Designing a minibinder against a nuclear transport factor 2 family protein

The surface covered by the binder consisted of a helix, a neighbouring strand and several loops, with aromatic side chains lying among charged and polar ones. It belonged to a nuclear transport factor 2 family protein from Alteromonadales, and the binder was a helical protein of 69 residues.

Target sequence: MKTTRTIMASAFLSLLSVGVMAKADCTADCQLSKVNQYFDALDTVSYKGSTVADIDALIGLMHDEVKYEHVEYLANFDKPAWRRAFLRNHESGRYDSATNREIRVLRTIPGKNHVAVEYAYGFNQADGSWQRQEPRLAVFGFKEGKISLIRELW

Starting binder: MTEEERKKAVEEIAADYERAGKDKEELAKGARKVIRLLKKNPTSPEITDAGLDFLIAARALGISKEELQ

The predicted pose of the binder on its target:
Amino acid sequence: MKTTRTIMASAFLSLLSVGVMAKADCTADCQLSKVNQYFDALDTVSYKGSTVADIDALIGLMHDEVKYEHVEYLANFDKPAWRRAFLRNHESGRYDSATNREIRVLRTIPGKNHVAVEYAYGFNQADGSWQRQEPRLAVFGFKEGKISLIRELW
Amino acid sequence: MTEEERKKAVEEIAADYERAGKDKEELAKGARKVIRLLKKNPTSPEITDAGLDFLIAARALGISKEELQ
């Protein structure tokens, strides 16, 4: 019977996939997952009631050599500067009024060790709609399965 | 920019950040000022470090790119 064979074959393939493929391959699917994890973590850390552990979860997605580059603003910083600023804002309660903002990834274009991302900030409304701001363009780069570049082009 | 002007700018950013508190409009104003300073002084690590708190706070609150102009 097909169902019994499929279940047995799936069990063997699952064990192999978990042990080898998930760790060894940070390909386009892994990189897209990291982009989504980044924006989810950024949302989490930026809300009232967030914790230092949420900051470390966001920062933990980044390579030690990560560079943030905002091209229009000429704002360039690294991982330690990023962590310090999130921590200071958290400790001073600057996120306390961030209650209905949500960041959504609108479109991705995977490339070689890079992902181009269209995303937007927006505000969830009482009627269930998401009032979107103008979209933003960024390019994410990857090294060793971690984000090594965030270049903002808005 | 001279060293004296840079030190004054850094001190003003820090003071503005404390004065702004949790006020979204004041955080947006501070972020715009930081952006103007960075455009005049690209590669200044002191201005970047002093202003980064404003930029991250403004982003966290969903201050739009239009509001940052």

All structures and binding outcomes were computed, and none was measured. Each mutant was compared with the parent sequence, meaning the best design so far, and every edit was in the binder.

1. E66L replaced a loop glutamate that lay near a like charge, the target's Glu134. The predicted binding call was a large loss. The leucine only grazed Glu134, and the distant salt bridge from binder Asp49 to target Arg84 disappeared. Removing an apparent repulsion was evidently not enough.

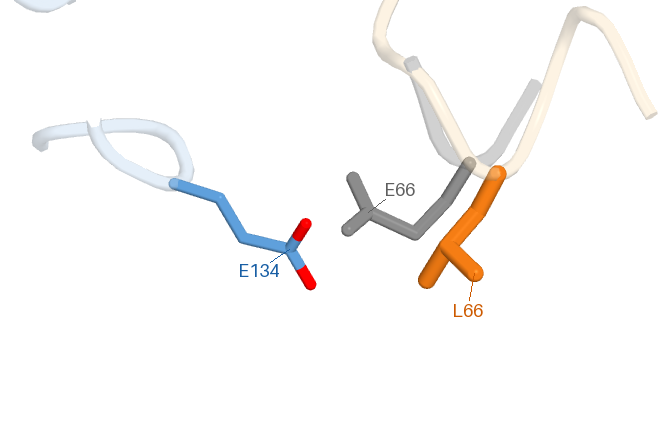
E66L beside target Glu134, with the old side chain in gray, the new one in orange and the target in blue. Each close-up shows one of several predicted models, with close polar atoms joined by dashes; only those that persist from model to model count as bonds in the text.

2. E66N exchanged the same glutamate, near target Glu134, for a neutral polar residue. In the prediction, it appeared to compromise binding severely. The backbones of binder Asn66 and Lys65 both gained hydrogen bonds to Glu134, so the contacts did not explain the loss.

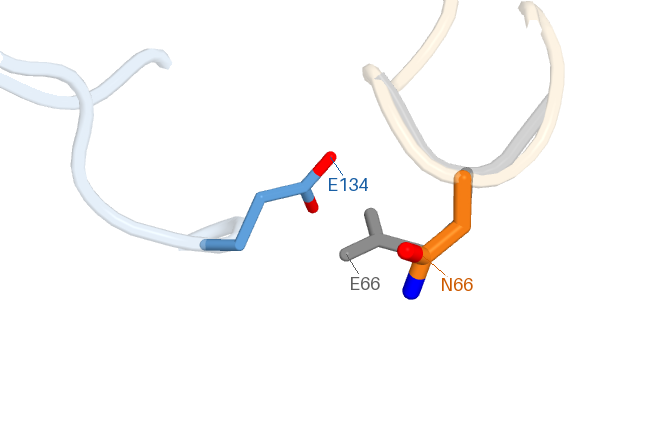
E66N beside target Glu134.

3. I56P changed an isoleucine in the binder's third helix that packed against target Phe86. Versus the parent sequence, the mutant was predicted to bind far worse. No reliable binding arrangement emerged. Proline lacks a backbone amide hydrogen and probably disrupted this central interface helix.

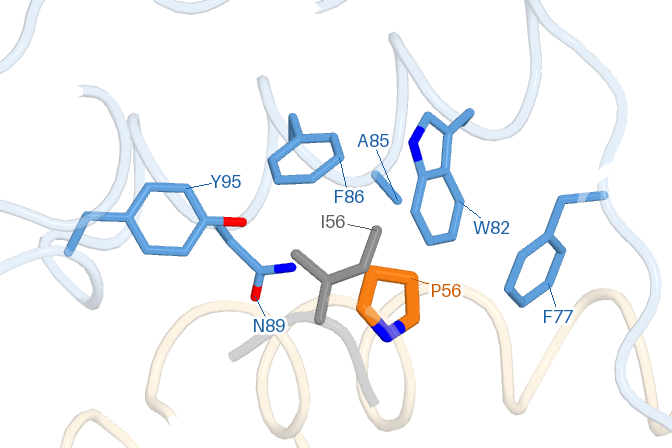
I56P with target Trp82, Ala85 and Phe86.

4. R59Q replaced a third-helix arginine that hydrogen-bonded to the target's Tyr68, Tyr119 and Tyr121 and formed a salt bridge with Glu152, though close to the like-charged Arg136. The variant performed worse than the parent sequence in the prediction. Glutamine still packed on Tyr121, and its backbone bonded to target Arg101, but the arginine's polar network was gone. In this background, that loss probably outweighed any relief from repulsion.

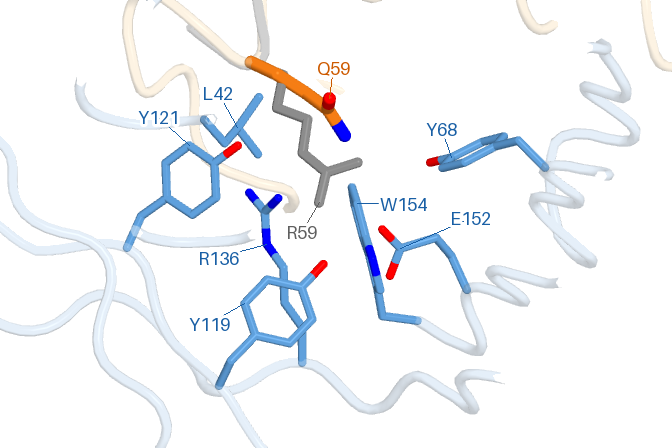
R59Q with target Tyr68, Tyr119, Tyr121, Arg136 and Glu152.

5. L52Y enlarged a third-helix leucine resting on the target's Phe77, Ala81 and Ala85. The computed binding call was a loss. Tyrosine kept Phe77 and Ala81 and hydrogen-bonded to the backbone of target Asn76, but left Ala85. The compact leucine probably fitted this nonpolar patch better.

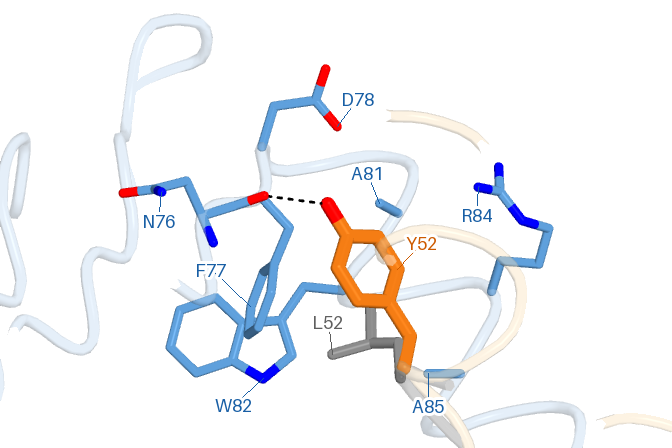
L52Y with target Asn76, Phe77, Ala81 and Ala85.

6. I35V, D53G and A60E came together. In the second helix, Ile35 had packed on target Tyr73; in the third, Asp53 had formed a salt bridge with target Arg88, and Ala60 had touched target Tyr95. The edits appeared to compromise predicted binding severely. The binder shifted: valine kept Tyr73, glycine lost the salt bridge, and glutamate hydrogen-bonded to Tyr95. A helix-weakening glycine and a crowded position 60 were both plausible causes.

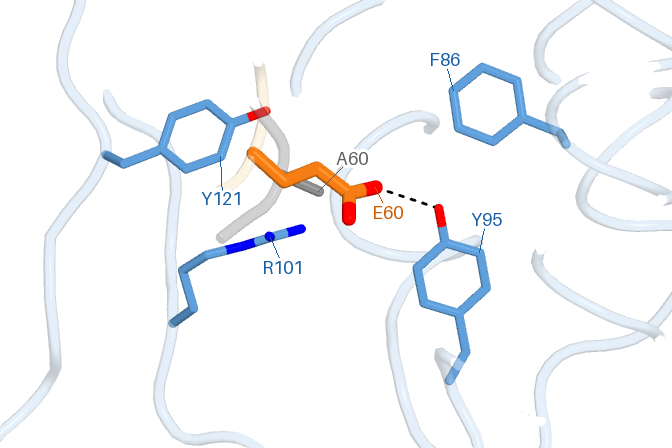
A60E with target Tyr95 and Tyr121, the old binder laid onto the new pose.

7. A57K lengthened a third-helix alanine that only brushed the target's Asn89 and Arg94. Versus the parent sequence, binding was predicted to be far worse. The complex could not be modelled with confidence. Lysine may have lacked room, or brought its positive charge too near Arg94.

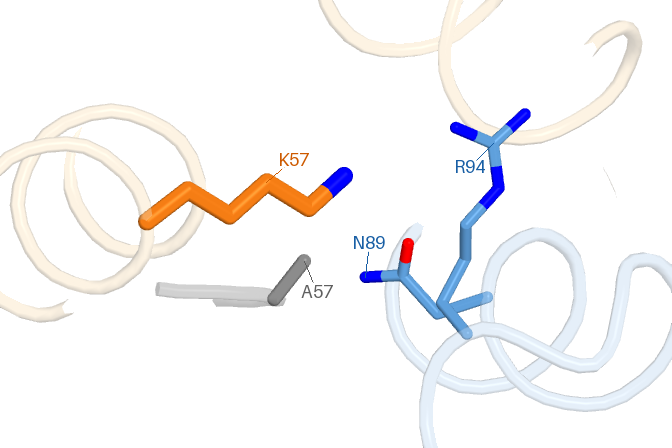
A57K with target Asn89 and Arg94, the variant laid onto the earlier design's pose.

8. L68M altered a leucine in the binder's tail that lay against target Tyr73. The modelled variant performed worse than the parent sequence. Methionine kept that contact, while binder Lys65 stopped packing on target Glu134. The more flexible side chain may have anchored the tail less well.

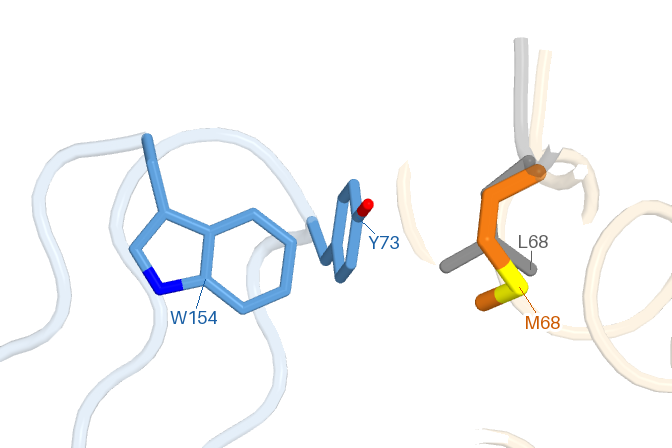
L68M with target Tyr73 and Trp154.

9. K65L replaced a tail lysine that packed on the target's Glu134 and Trp154 and hydrogen-bonded to the backbone of Pro135. The predicted binding call was a large loss. Leucine preserved the packing but could not make the hydrogen bond, and binder Lys39 lost its salt bridge to target Glu72. The site seemed to need lysine's charged tip as well as its hydrocarbon stem.

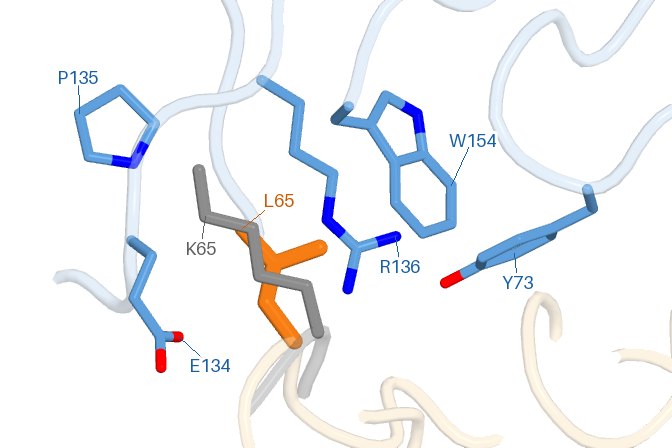
K65L with target Glu134, Pro135 and Trp154.

10. K22N, I56L and R59Q were combined. The binder's loop residue Lys22 had formed a salt bridge with target Asp96, Ile56 had packed on target Phe86, and Arg59 had bonded to the target's tyrosines and Glu152. Together they appeared to boost predicted binding, and this mutant became the parent sequence. Asn22 hydrogen-bonded to the backbone of target Gly93 and packed on Arg94, Leu56 covered Ala85 as well as Phe86, and Gln59 hydrogen-bonded to Tyr121. Since R59Q alone had been unfavorable, the gain probably depended on one or both accompanying edits.

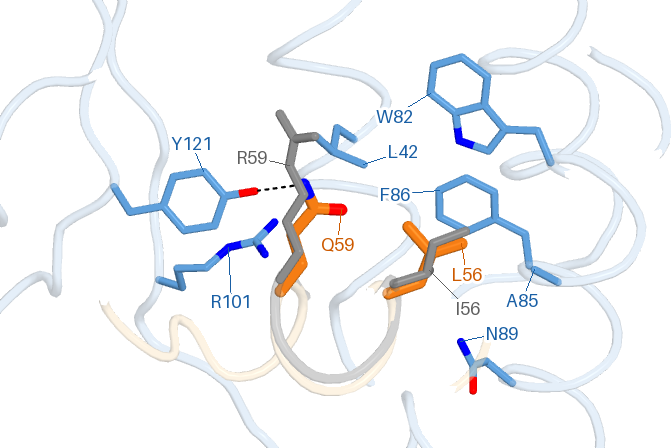
R59Q and I56L with target Ala85, Phe86, Arg101 and Tyr121.

11. G21W replaced a loop glycine whose backbone hydrogen-bonded to target Arg94. Versus the parent sequence, the mutant was expected to bind worse. Tryptophan packed along the target's Ser92, Gly93 and Arg94, but the backbone bond vanished. Glycine probably permitted a loop shape that a bulky residue could not adopt.

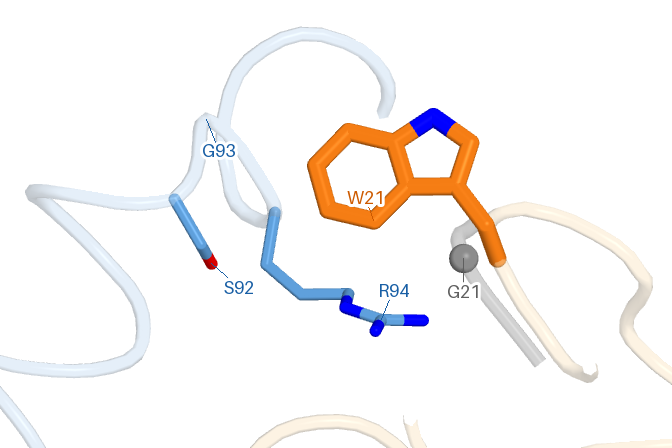
G21W with target Ser92, Gly93 and Arg94.

12. Q59F replaced the glutamine that packed on and hydrogen-bonded to target Tyr121. In the prediction, the variant performed on par with the parent sequence, which was retained. Phenylalanine kept the backbone bond to target Arg101 and packed instead on the target's Tyr73 and Trp154. Aromatic packing apparently compensated for the lost contacts.

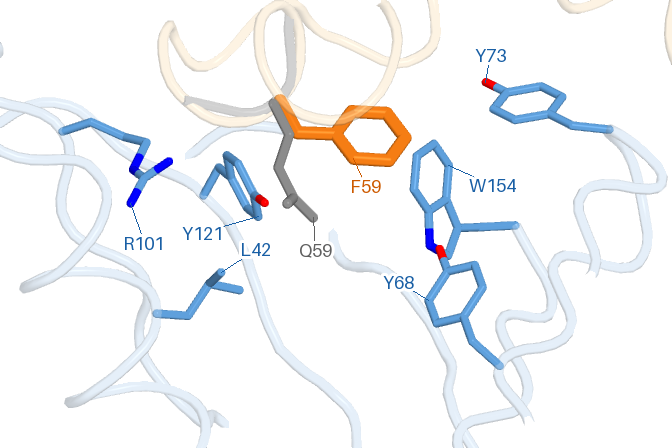
Q59F with target Tyr73, Arg101, Tyr121 and Trp154.

13. L61F enlarged a leucine at the end of the third helix that now only skimmed target Phe123. The predicted binding call was a gain, and the mutant became the parent sequence. Phenylalanine made only faint contact with the target's Arg94, Ser97 and Phe123, but the backbone of binder Ile63 gained a hydrogen bond to target Arg136. The benefit may have been indirect, through the positioning of the tail.

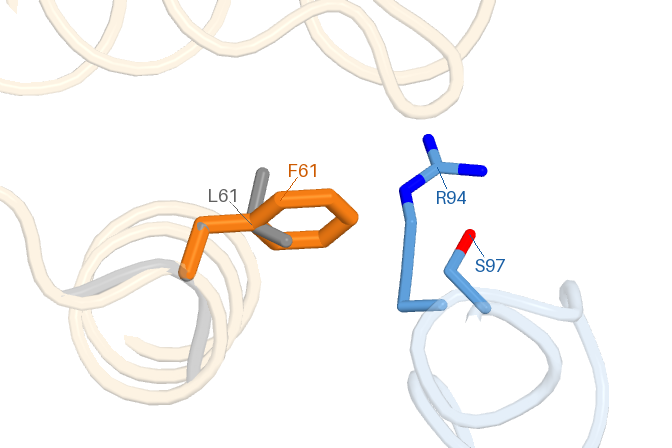
L61F with target Arg94 and Ser97.

14. Y17L, E18Q and G62S were introduced together. In the first helix, Tyr17 had hydrogen-bonded to target Asn89 and packed on Ser92 and Arg94, which Glu18 hardly reached; the backbone of loop residue Gly62 had bonded to target Gln133. The edits appeared to compromise predicted binding. Leu17 lost Asn89 and Ser92, Gln18 stayed peripheral, and Ser62 added a hydrogen bond to target Arg101 and packing on Tyr121 and Phe123. Those additions did not yield a net gain, and no single edit could be blamed.

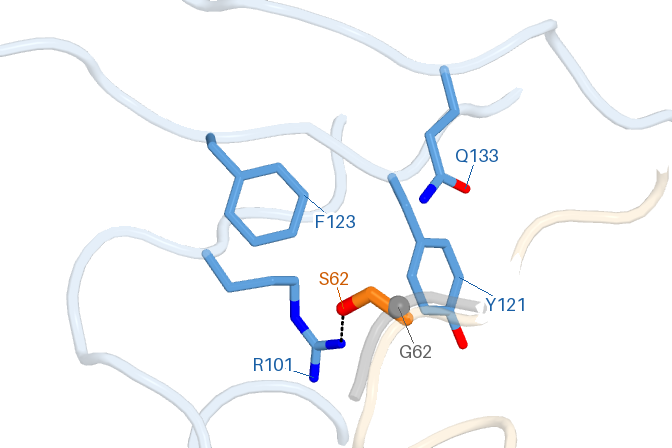
G62S with target Arg101, Tyr121, Phe123 and Gln133.

15. Y17I changed only the tyrosine that met the target's Asn89, Ser92 and Arg94. The mutant was predicted to bind about as well as the parent sequence, which stayed in place. Isoleucine kept just the packing on Arg94, while binder Leu27 reached Arg94 and binder Leu56 reached target Trp82. The tyrosine's hydrogen bonds therefore seemed replaceable.

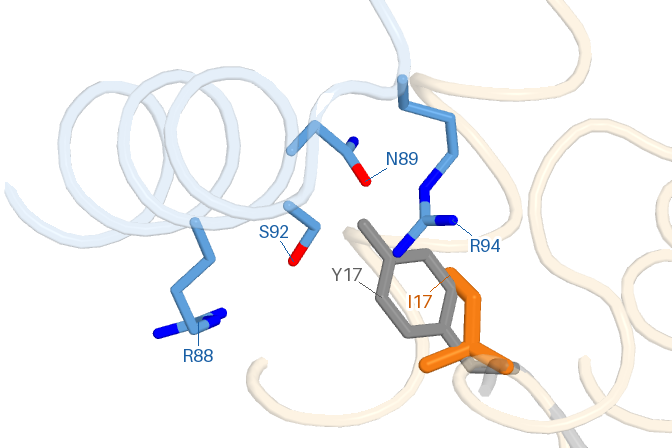
Y17I with target Asn89, Ser92 and Arg94.

16. A60H, F61W and E66K replaced the alanine resting on target Tyr95, the lightly engaged phenylalanine beside it, and the glutamate grazing target Glu134. The modelled variant performed worse than the parent sequence. His60 hydrogen-bonded to target Ser46, Trp61 lay along the target's Ser97, Ala98 and Thr99, and Lys66 found no lasting partner. Binder Asn22 lost its hold on target Gly93 and Arg94, perhaps displaced by the added bulk, though the edits could not be separated.

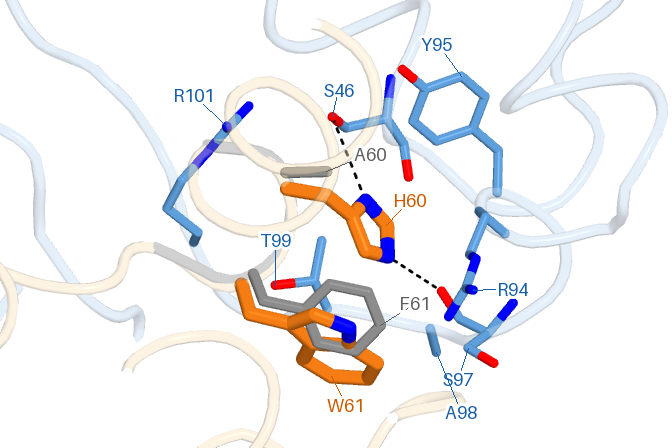
A60H and F61W with target Ser46, Tyr95, Ser97, Ala98 and Thr99.

17. Y17E, L56E and F61L changed the tyrosine at target Asn89, the leucine on target Ala85 and Phe86, and the phenylalanine near target Ser97. The computed binding call was a loss. Glu17 kept only a backbone bond to target Arg94, Glu56 lay against Phe86 and Tyr95, and Leu61 touched Ala98. Burying a charge among aromatic rings was a likely cost, as was reversing the favorable L61F.

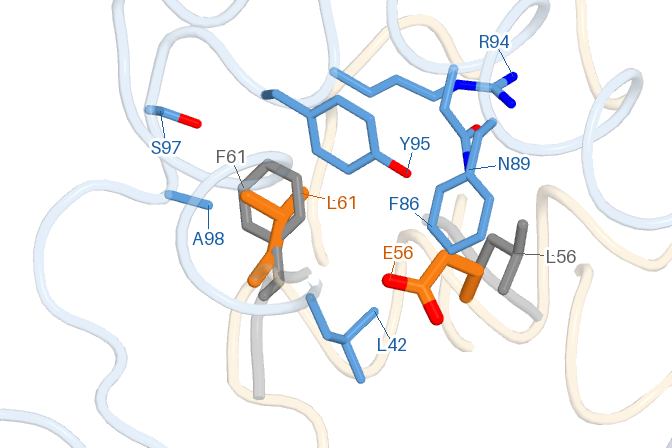
L56E and F61L with target Phe86, Tyr95 and Ala98.

18. P42E, L52K and L56E replaced a loop proline packed on target Leu74 and the leucines covering the target's Phe77, Ala81, Ala85 and Phe86. They appeared to compromise predicted binding severely. Glu42 had no stable contact, Lys52 and Glu56 both left Ala85, and the salt bridge from binder Asp49 to target Arg84 broke. Charged residues probably suited this nonpolar surface poorly, although their individual shares were unknown.

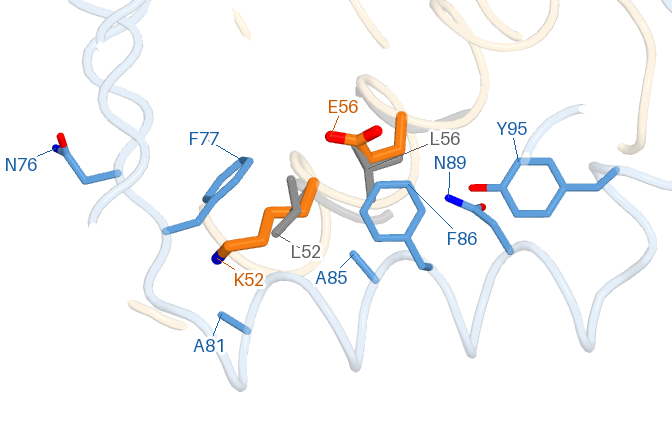
L56E and L52K with target Phe77, Ala81, Ala85 and Phe86.

19. D53Q neutralized the aspartate that packed on target Ala85 and formed a salt bridge with target Arg88. Versus the parent sequence, the mutant was predicted to bind worse. Glutamine kept the packing and a backbone bond to target Asn89, but the salt bridge was lost, as was the bond from binder Ile63 to target Arg136. The negative charge probably mattered here.

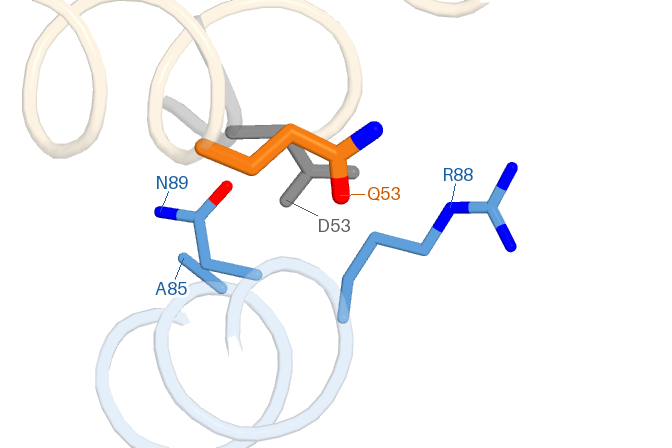
D53Q with target Ala85, Arg88 and Asn89.

The best design was mutant 13, carrying K22N, I56L, R59Q and L61F. Its interface was modelled with confidence, and it was predicted to bind far better than the starting binder.

Final binder: MTEEERKKAVEEIAADYERAGNDKEELAKGARKVIRLLKKNPTSPEITDAGLDFLLAAQAFGISKEELQ

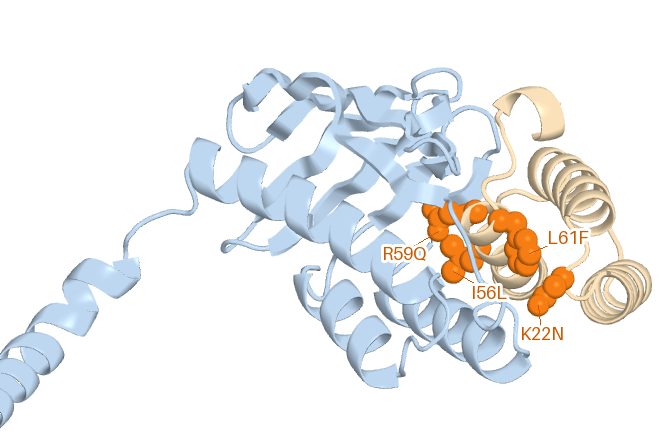
The whole final complex, with the target in pale blue, the binder in pale orange and the side chains that differ from the start as orange spheres.

The predictions favored an intact third helix as the centre of the interface, with leucines at binder positions 52 and 56 covering the target's Phe77, Ala81, Ala85 and Phe86. Beside them, they favored Asp53 opposite target Arg88, a small residue at 57 and, less certainly, another at 60. Phenylalanine was preferred to leucine at 61. In the improved background, position 59 accepted glutamine or phenylalanine among the target's aromatic residues.

At the edges, the predictions favored binder Gly21 beside target Arg94, with Asn22 supported only as part of a combination, while position 17 tolerated tyrosine or isoleucine. In the tail, they favored Lys65 reaching the backbone of target Pro135, Leu68 on target Tyr73, and keeping Glu66 despite its like-charged neighbour. They argued against proline within the third helix, charges on the nonpolar patch, bulk at 21, 52 or 57, and judging an edit simply by the contacts it added.